# Substitutions in a minibinder against 8-oxo-dGTP diphosphatase

The target was 8-oxo-dGTP diphosphatase from Gracilimonas.

Target sequence: MSGERLTGKVRLRACGLLIEDGKLLLVELHSPVNKAWTWLPPGGGVEFGETLEEALVREFKEETGLVISVDDRVKVNEVITPKIHAVEFYFRVKRERGQLGLGSDPELEEDKQLLRNIDFFTREELKNMTVAPDFLFELDF

Starting binder sequence: MYTKEFRESVANLIALKARLFRVALKRFPDISDEELKDFIESSLKNFKRILKRLLAEEAARQQ

Co-folded model of the target and the binder:
Amino acid sequence: MSGERLTGKVRLRACGLLIEDGKLLLVELHSPVNKAWTWLPPGGGVEFGETLEEALVREFKEETGLVISVDDRVKVNEVITPKIHAVEFYFRVKRERGQLGLGSDPELEEDKQLLRNIDFFTREELKNMTVAPDFLFELDF
Amino acid sequence: MYTKEFRESVANLIALKARLFRVALKRFPDISDEELKDFIESSLKNFKRILKRLLAEEAARQQ
Repeated sequence: MSGERLTGKVRLRACGLLIEDGKLLLVELHSPVNKAWTWLPPGGGVEFGETLEEALVREFKEETGLVISVDDRVKVNEVITPKIHAVEFYFRVKRERGQLGLGSDPELEEDKQLLRNIDFFTREELKNMTVAPDFLFELDF
Repeated sequence: MYTKEFRESVANLIALKARLFRVALKRFPDISDEELKDFIESSLKNFKRILKRLLAEEAARQQ
């Protein structure tokens, strides 16, 4: 029997679009998809028993130190490569409290993701950065 | 005089950068010198960017 699925799993991820003063919050990590340091919205994998919003609030606080509220879902994005299959749900979020830059140690997924930086960027600044997913270039902010 | 808010923000920024670096060293004890240097240089560049923003916010707060 070929095609054993024990080494490949479909992952659900929840990600947040925090826009403040015309700038989008991004974290920089080494993306397994494009194999480069890449800026992308905070978020992470949904754990068994969590809703998308619960996972998003948890991951956002772990990565950024911010406590957020979750608004509407903006986009569903699929990432399918030979080794990665993820369905990602992007929500608009608002900061309820906290200051950027202080959080718990980020939970690193088994794929060895590390955060290198966390910052806010304008839409124009994205043009000179390695950013994912591509729909961020179409996002109005 | 810089406000308490500014001083705490800078302290938090320093703590974040130190923690991210510490985590990197723990997770990749065999990180090459080149990769480590790149990590450090990127972190410093971003530190300066954030500090500039904090200083601008502090100046606006004191008006």

All structures and binding outcomes described here were computational predictions, not measurements.

## Leu16 to Asn and Asp38 to Glu

With Leu16 changed to Asn and Asp38 to Glu, the first variant was expected to be a far weaker binder than the start, which remained the running best. In helix 1, Leu16 had rested against target Gly101 and Ile118, whereas Asn only grazed Gly101. In helix 2, Glu38 preserved the salt bridge to target Arg116, so the lost hydrophobic contact seemed the likelier cause.

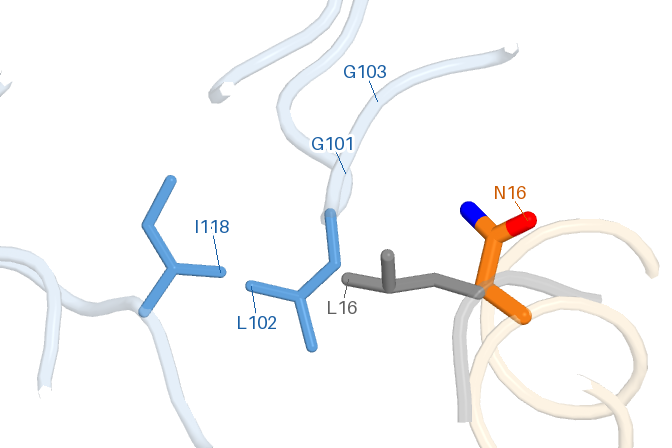
Binder Leu16 to Asn near target Gly101 and Ile118, with the old side chain gray, the new one orange and target residues blue. In every panel, a dashed line is a polar contact in that particular model; the text goes by what most predictions agree on, which may be fewer bonds.

## Ser9 to Lys

Replacing Ser9 with Lys gave what was expected to be a stronger binder, and it became the running best. Both side chains at this helix 1 position merely brushed target Gln99, so the contacts did not explain the gain.

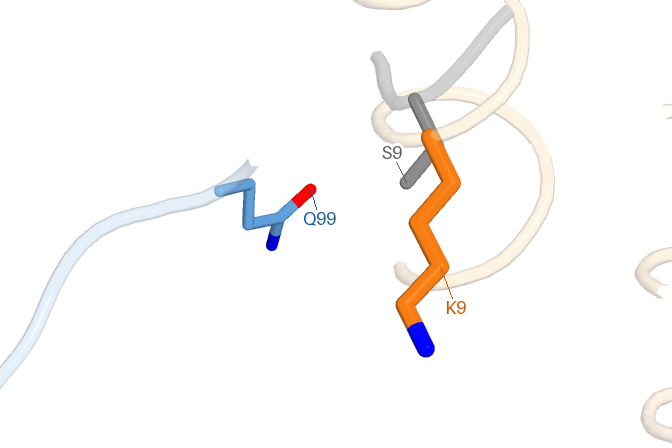
Binder Ser9 to Lys beside target Gln99.

## Ser42 to Asp and Arg53 to Phe

A much weaker binder was expected when Ser42 became Asp and Arg53 became Phe. In helix 2, Ser42 had hydrogen-bonded to target Arg116 and Asn117, and Arg53 had formed a salt bridge with target Asp119. The variant could not be placed reliably. Losing either the small hydroxyl or the positive charge might have been responsible.

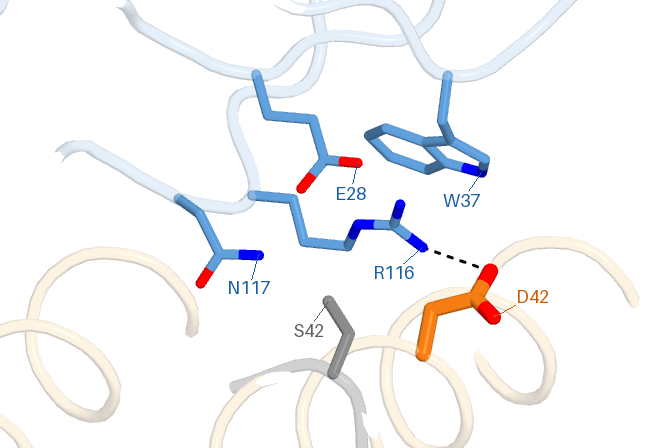
Binder Ser42 to Asp, with target Glu28, Trp37, Arg116 and Asn117.

## Asn12 to Ser and Ser42 to Val

The variant combining Asn12 to Ser with Ser42 to Val was also expected to bind far more weakly, and no dependable binding mode emerged. Asn12 had lain against target Leu102. Val could not supply the side-chain hydrogen bonds of Ser42, a plausible cause, although neither substitution was tested alone.

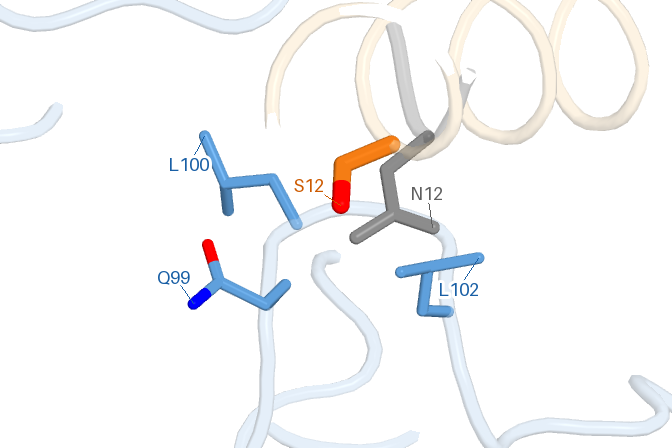
Binder Asn12 to Ser near target Gln99, Leu100 and Leu102.

## Leu20 to Phe and Arg27 to Lys

Changing Leu20 to Phe and Arg27 to Lys left predicted binding about the same, and neither was kept. In helix 1, Phe20 extended the leucine's contact with target Leu115 to Arg116, Asn117 and Ile118. Lys27 exchanged the arginine's contact with target Leu108 for hydrogen bonds to the backbone of Glu109 and Lys112. The substitutions may each have been neutral, or may have offset one another.

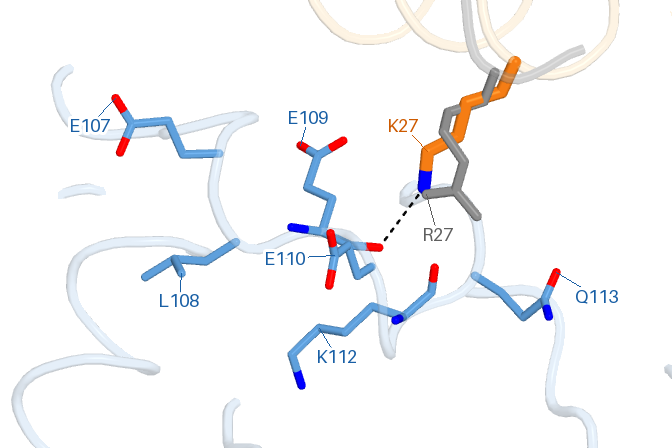
Binder Arg27 to Lys beside target Leu108, Glu109 and Lys112.

## Ile50 to Val and Arg53 to Lys

Together, Ile50 to Val and Arg53 to Lys were expected to make a far weaker binder. Both original helix 2 residues had engaged target Asp119. The shorter Val hardly reached it, and Lys paired with target Glu125 instead, while binder Phe39 lost contact with target Trp37. This suggested that the fit around Asp119 depended on side-chain shape as well as charge.

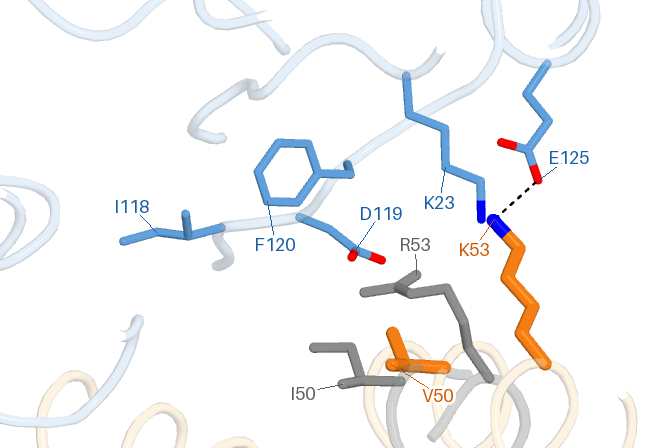
Binder Ile50 to Val and Arg53 to Lys, with target Lys23, Asp119 and Glu125.

## Lys9 to Leu and Arg27 to Tyr

Predicted binding fell sharply with Lys9 to Leu and Arg27 to Tyr. Leu9 still only skimmed target Gln99, and Tyr27 met target Leu108 as Arg had, so the contacts offered no clear reason. Removing positive charge, particularly beside the target's acidic loop, was one possibility.

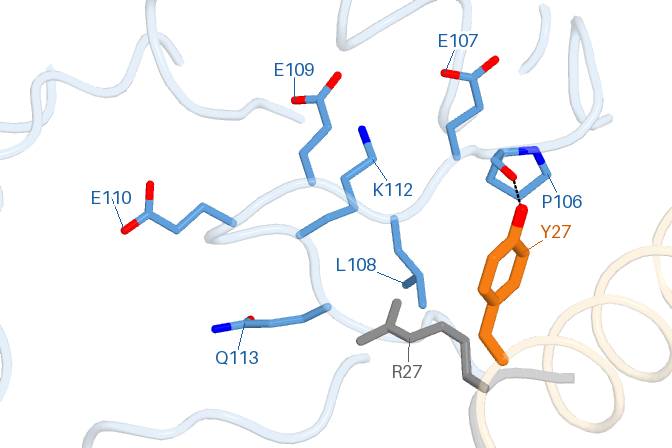
Binder Arg27 to Tyr near target Glu107, Leu108, Glu109 and Glu110.

## Ala15 to Trp and Asp38 to Ser

The variant carrying Ala15 to Trp and Asp38 to Ser was expected to be a weaker binder. The large indole on helix 1 made only glancing contact with target Gly101 and Leu102, little more than Ala had. Ser38 gave up the salt bridge to target Arg116, and binder Arg27 came away from target Leu108. The added bulk apparently did not repay those losses.

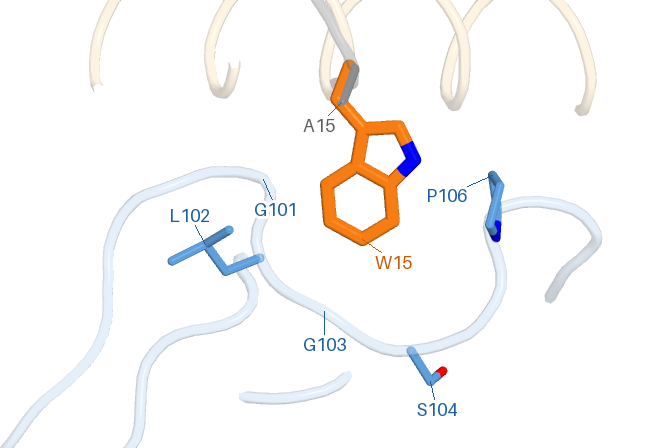
Binder Ala15 to Trp beside target Gly101 and Leu102.

## Lys9 to Met and Arg53 to Gln

With Lys9 changed to Met and Arg53 to Gln, the expectation was a much weaker binder, and its position on the target was uncertain. Neutral Gln could not maintain the salt bridge to target Asp119. That fitted the earlier losses involving binder Arg53, though each had included another substitution.

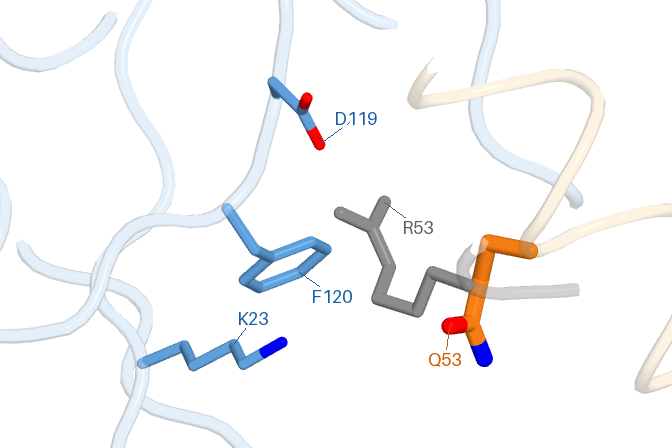
Binder Arg53 to Gln, with target Lys23, Asp119 and Phe120.

## Ala24 to Trp and Ile40 to Leu

Ala24 to Trp with Ile40 to Leu was expected to give a stronger binder, and both joined Lys9 in the running best. On helix 1, Trp24 retained the alanine's contact with target Leu114 and also reached target Trp37, which binder Phe39 released. Binder Arg27 shifted from target Leu108 to Leu114. Neither Ile40 nor Leu40 touched the target consistently, so the larger hydrophobic surface at 24 was the more obvious explanation, though an indirect effect of Leu40 remained possible.

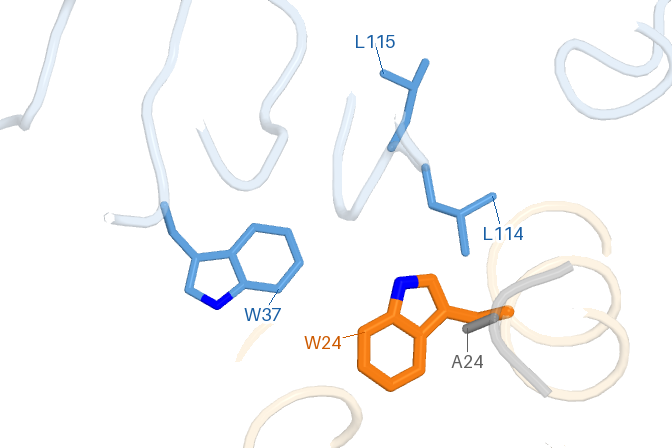
Binder Ala24 to Trp near target Trp37, Leu114 and Leu115.

## Asn46 to Glu and Ile50 to Asn

A far weaker binder was expected from Asn46 to Glu and Ile50 to Asn. In helix 2, Asn46 had leaned on target Asn117 and hydrogen-bonded to Asp119. The binder now sat differently, with Glu46 close to the like-charged target Glu28, and Asn50 against target Leu115 instead of Asp119. Putting an acid beside Asp119 may have disfavored the original arrangement.

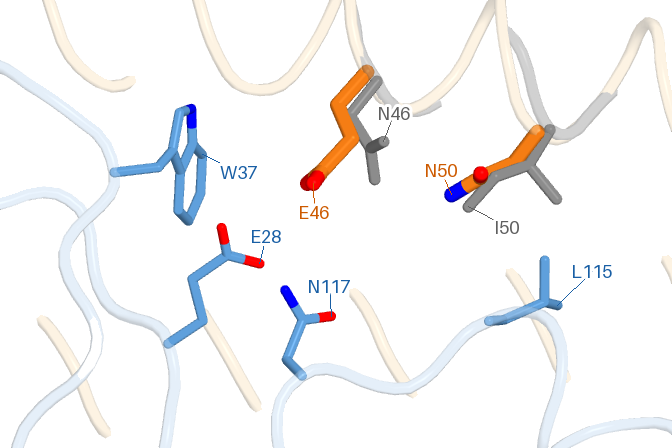
Binder Asn46 to Glu and Ile50 to Asn near target Glu28, Leu115 and Asn117, with the old binder laid onto the new pose.

## Leu20 to Gln

On its own, Leu20 to Gln was expected to weaken binding greatly. Leu had nestled against target Leu115 and Asn117, and with Gln no trustworthy complex was obtained. A polar amide was presumably a poor replacement for that nonpolar surface.

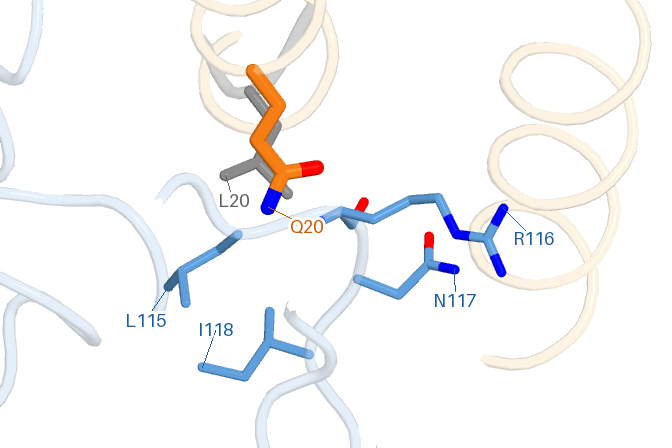
Binder Leu20 to Gln beside target Leu115 through Ile118.

## Leu20 to Ala

Leu20 to Ala likewise produced a much weaker predicted binder. The methyl group scarcely reached target Leu115 and Arg116. Taken with the Gln result, this implied that binder position 20 needed both bulk and hydrophobicity, consistent with Phe having been tolerated earlier.

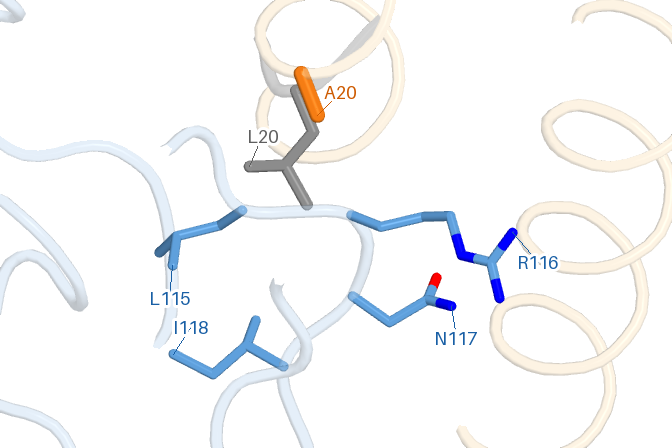
Binder Leu20 to Ala beside target Leu115 through Ile118.

## Asn12 to Tyr and Phe28 to Tyr

The variant with Asn12 to Tyr and Phe28 to Tyr was expected to be a stronger binder and became the running best. Tyr12 kept the contact with target Leu102 and added Gln99. In the binder's loop, Tyr28 lay against target Leu114 just as Phe had. The broader contact at 12 may have helped, but its share was not isolated. Binder Asp38 lost its salt bridge to target Arg116, suggesting that this pairing was dispensable.

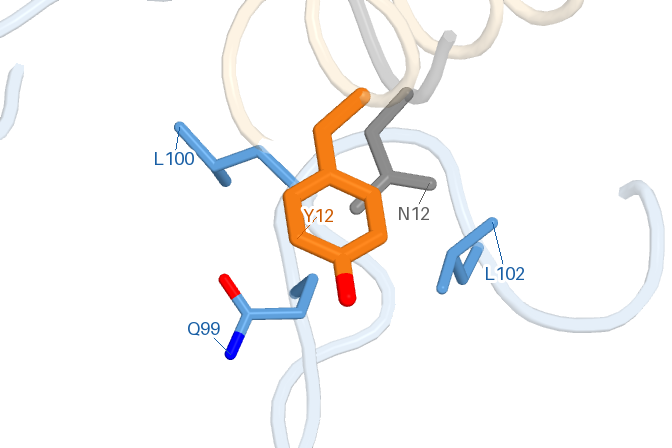
Binder Asn12 to Tyr near target Gln99, Leu100 and Leu102.

## Asn46 to Leu and Ile50 to Gln

Changing Asn46 to Leu and Ile50 to Gln was expected to yield a weaker binder. Leu46 touched target Asn117 and Asp119 but lacked the hydrogen bond to Asp119. Gln50 hydrogen-bonded to that aspartate and to the backbone of target Ile118, and binder Trp24 to the backbone of target Leu115. These additions perhaps failed to offset the lost Asn46 bond and the approach of binder Arg53 to the positively charged target Lys23.

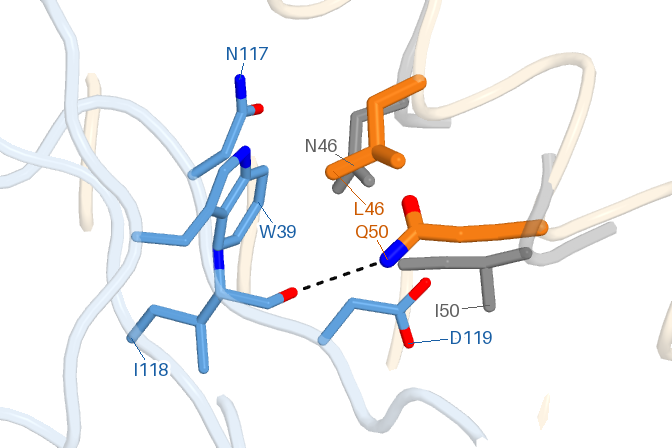
Binder Asn46 to Leu and Ile50 to Gln, with target Asn117, Ile118 and Asp119.

## Tyr28 to Leu

The single substitution Tyr28 to Leu was expected to make a far weaker binder. Leu lost the ring's hold on target Leu114, which binder Ile31 now touched. Farther away, binder Asn46 lost its hydrogen bond to target Asp119, and binder Arg49 its links to target Glu125 and the Phe120 backbone. New contacts from binder Val23 and Trp24 did not compensate. An aromatic ring at 28 therefore seemed to help seat the whole binder.

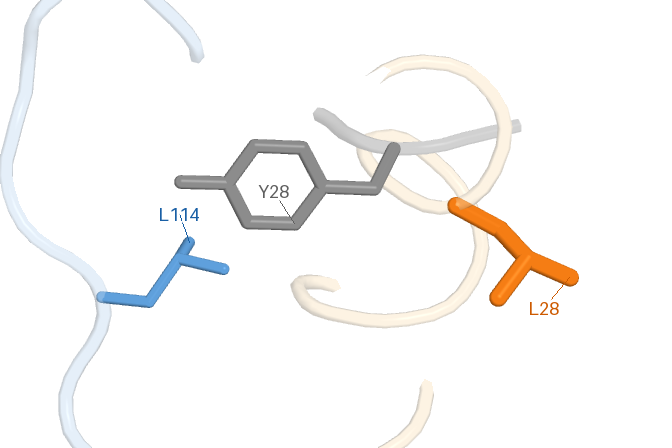
Binder Tyr28 to Leu beside target Leu114.

## Leu20 to Phe and Asn46 to Thr

Much weaker binding was expected for Leu20 to Phe with Asn46 to Thr. Leu20 had by now settled against target Asn117 and Ile118, whereas Phe met Trp37 and Leu114 through Arg116, and contacts earlier in helix 1 shifted. Thr46 touched target Trp39 and Asn117 without bonding to Asp119. Since Phe20 had been tolerated before, suspicion fell on Thr46, although the surrounding binder sequence had changed in the meantime.

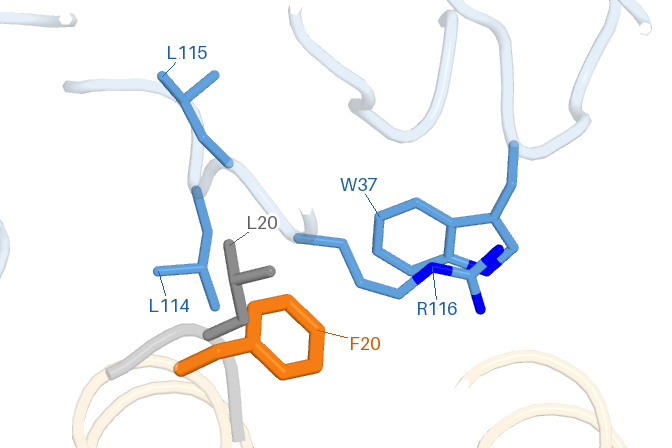
Binder Leu20 to Phe near target Trp37, Leu114, Leu115 and Arg116, with the old binder laid onto the new pose.

## Ser42 to Gln and Ile50 to Trp

Ser42 to Gln paired with Ile50 to Trp was expected to be a far weaker binder, and its docking remained unresolved. Both substitutions enlarged side chains that had sat directly against a target strand, Ser42 at Arg116 and Asn117 and Ile50 at Asp119. Crowding at either site was a reasonable guess.

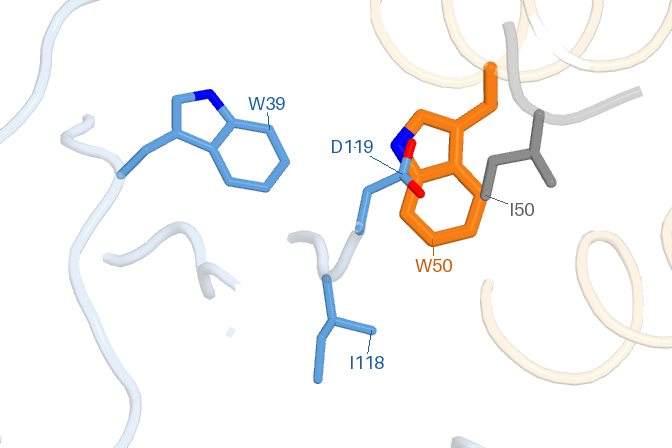
Binder Ile50 to Trp, with target Trp39, Ile118 and Asp119.

## The final design

The overall best carried Ser9 to Lys, Asn12 to Tyr, Ala24 to Trp, Phe28 to Tyr and Ile40 to Leu. It was expected to be a far stronger binder than the start, and its interface was predicted with confidence.

Final binder sequence: MYTKEFREKVAYLIALKARLFRVWLKRYPDISDEELKDFLESSLKNFKRILKRLLAEEAARQQ

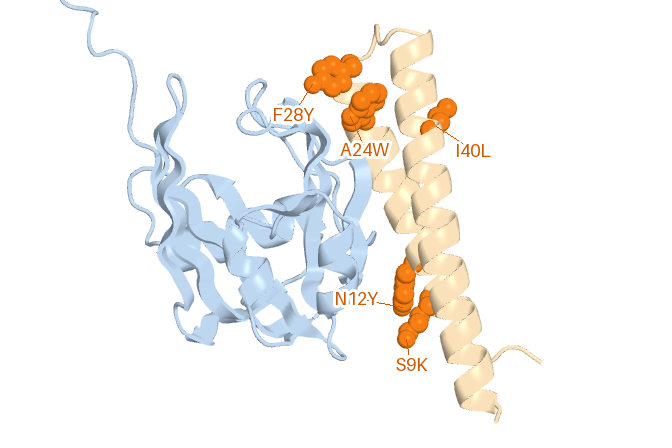
The final complex, with the target pale blue, the binder pale orange and side chains that differ from the start as orange spheres.

## What the predictions favored

Along helix 1 and the following loop, the predictions favored substantial hydrophobic or aromatic side chains. Binder Tyr12 and Leu16 covered target Gln99 through Leu102, binder Leu20 lay against target Asn117 and Ile118, and binder Trp24 and Tyr28 met target Leu114. Single substitutions gave the firmest support for nonpolar bulk at 20 and a ring at 28, and also favored Lys over Ser at 9. Binder Arg19 and Arg27 hydrogen-bonded to the target backbone, while binder Arg22 and Lys26 paired with target Asp105 and Glu107, though of these only Arg27 was varied.

On helix 2, the predictions favored keeping the original network along target Arg116 through Phe121. This meant a small hydroxyl at binder position 42, an amide at 46, Ile at 50, and Arg at 53 and at the untested 49, both paired with target Asp119. The evidence here came entirely from paired substitutions, but every variant altering 42, 46, 50 or 53 was expected to bind more weakly. The predictions thus argued against disturbing that network, even conservatively, against making binder positions 16 or 20 polar, against shrinking 20, and against removing the ring at 28.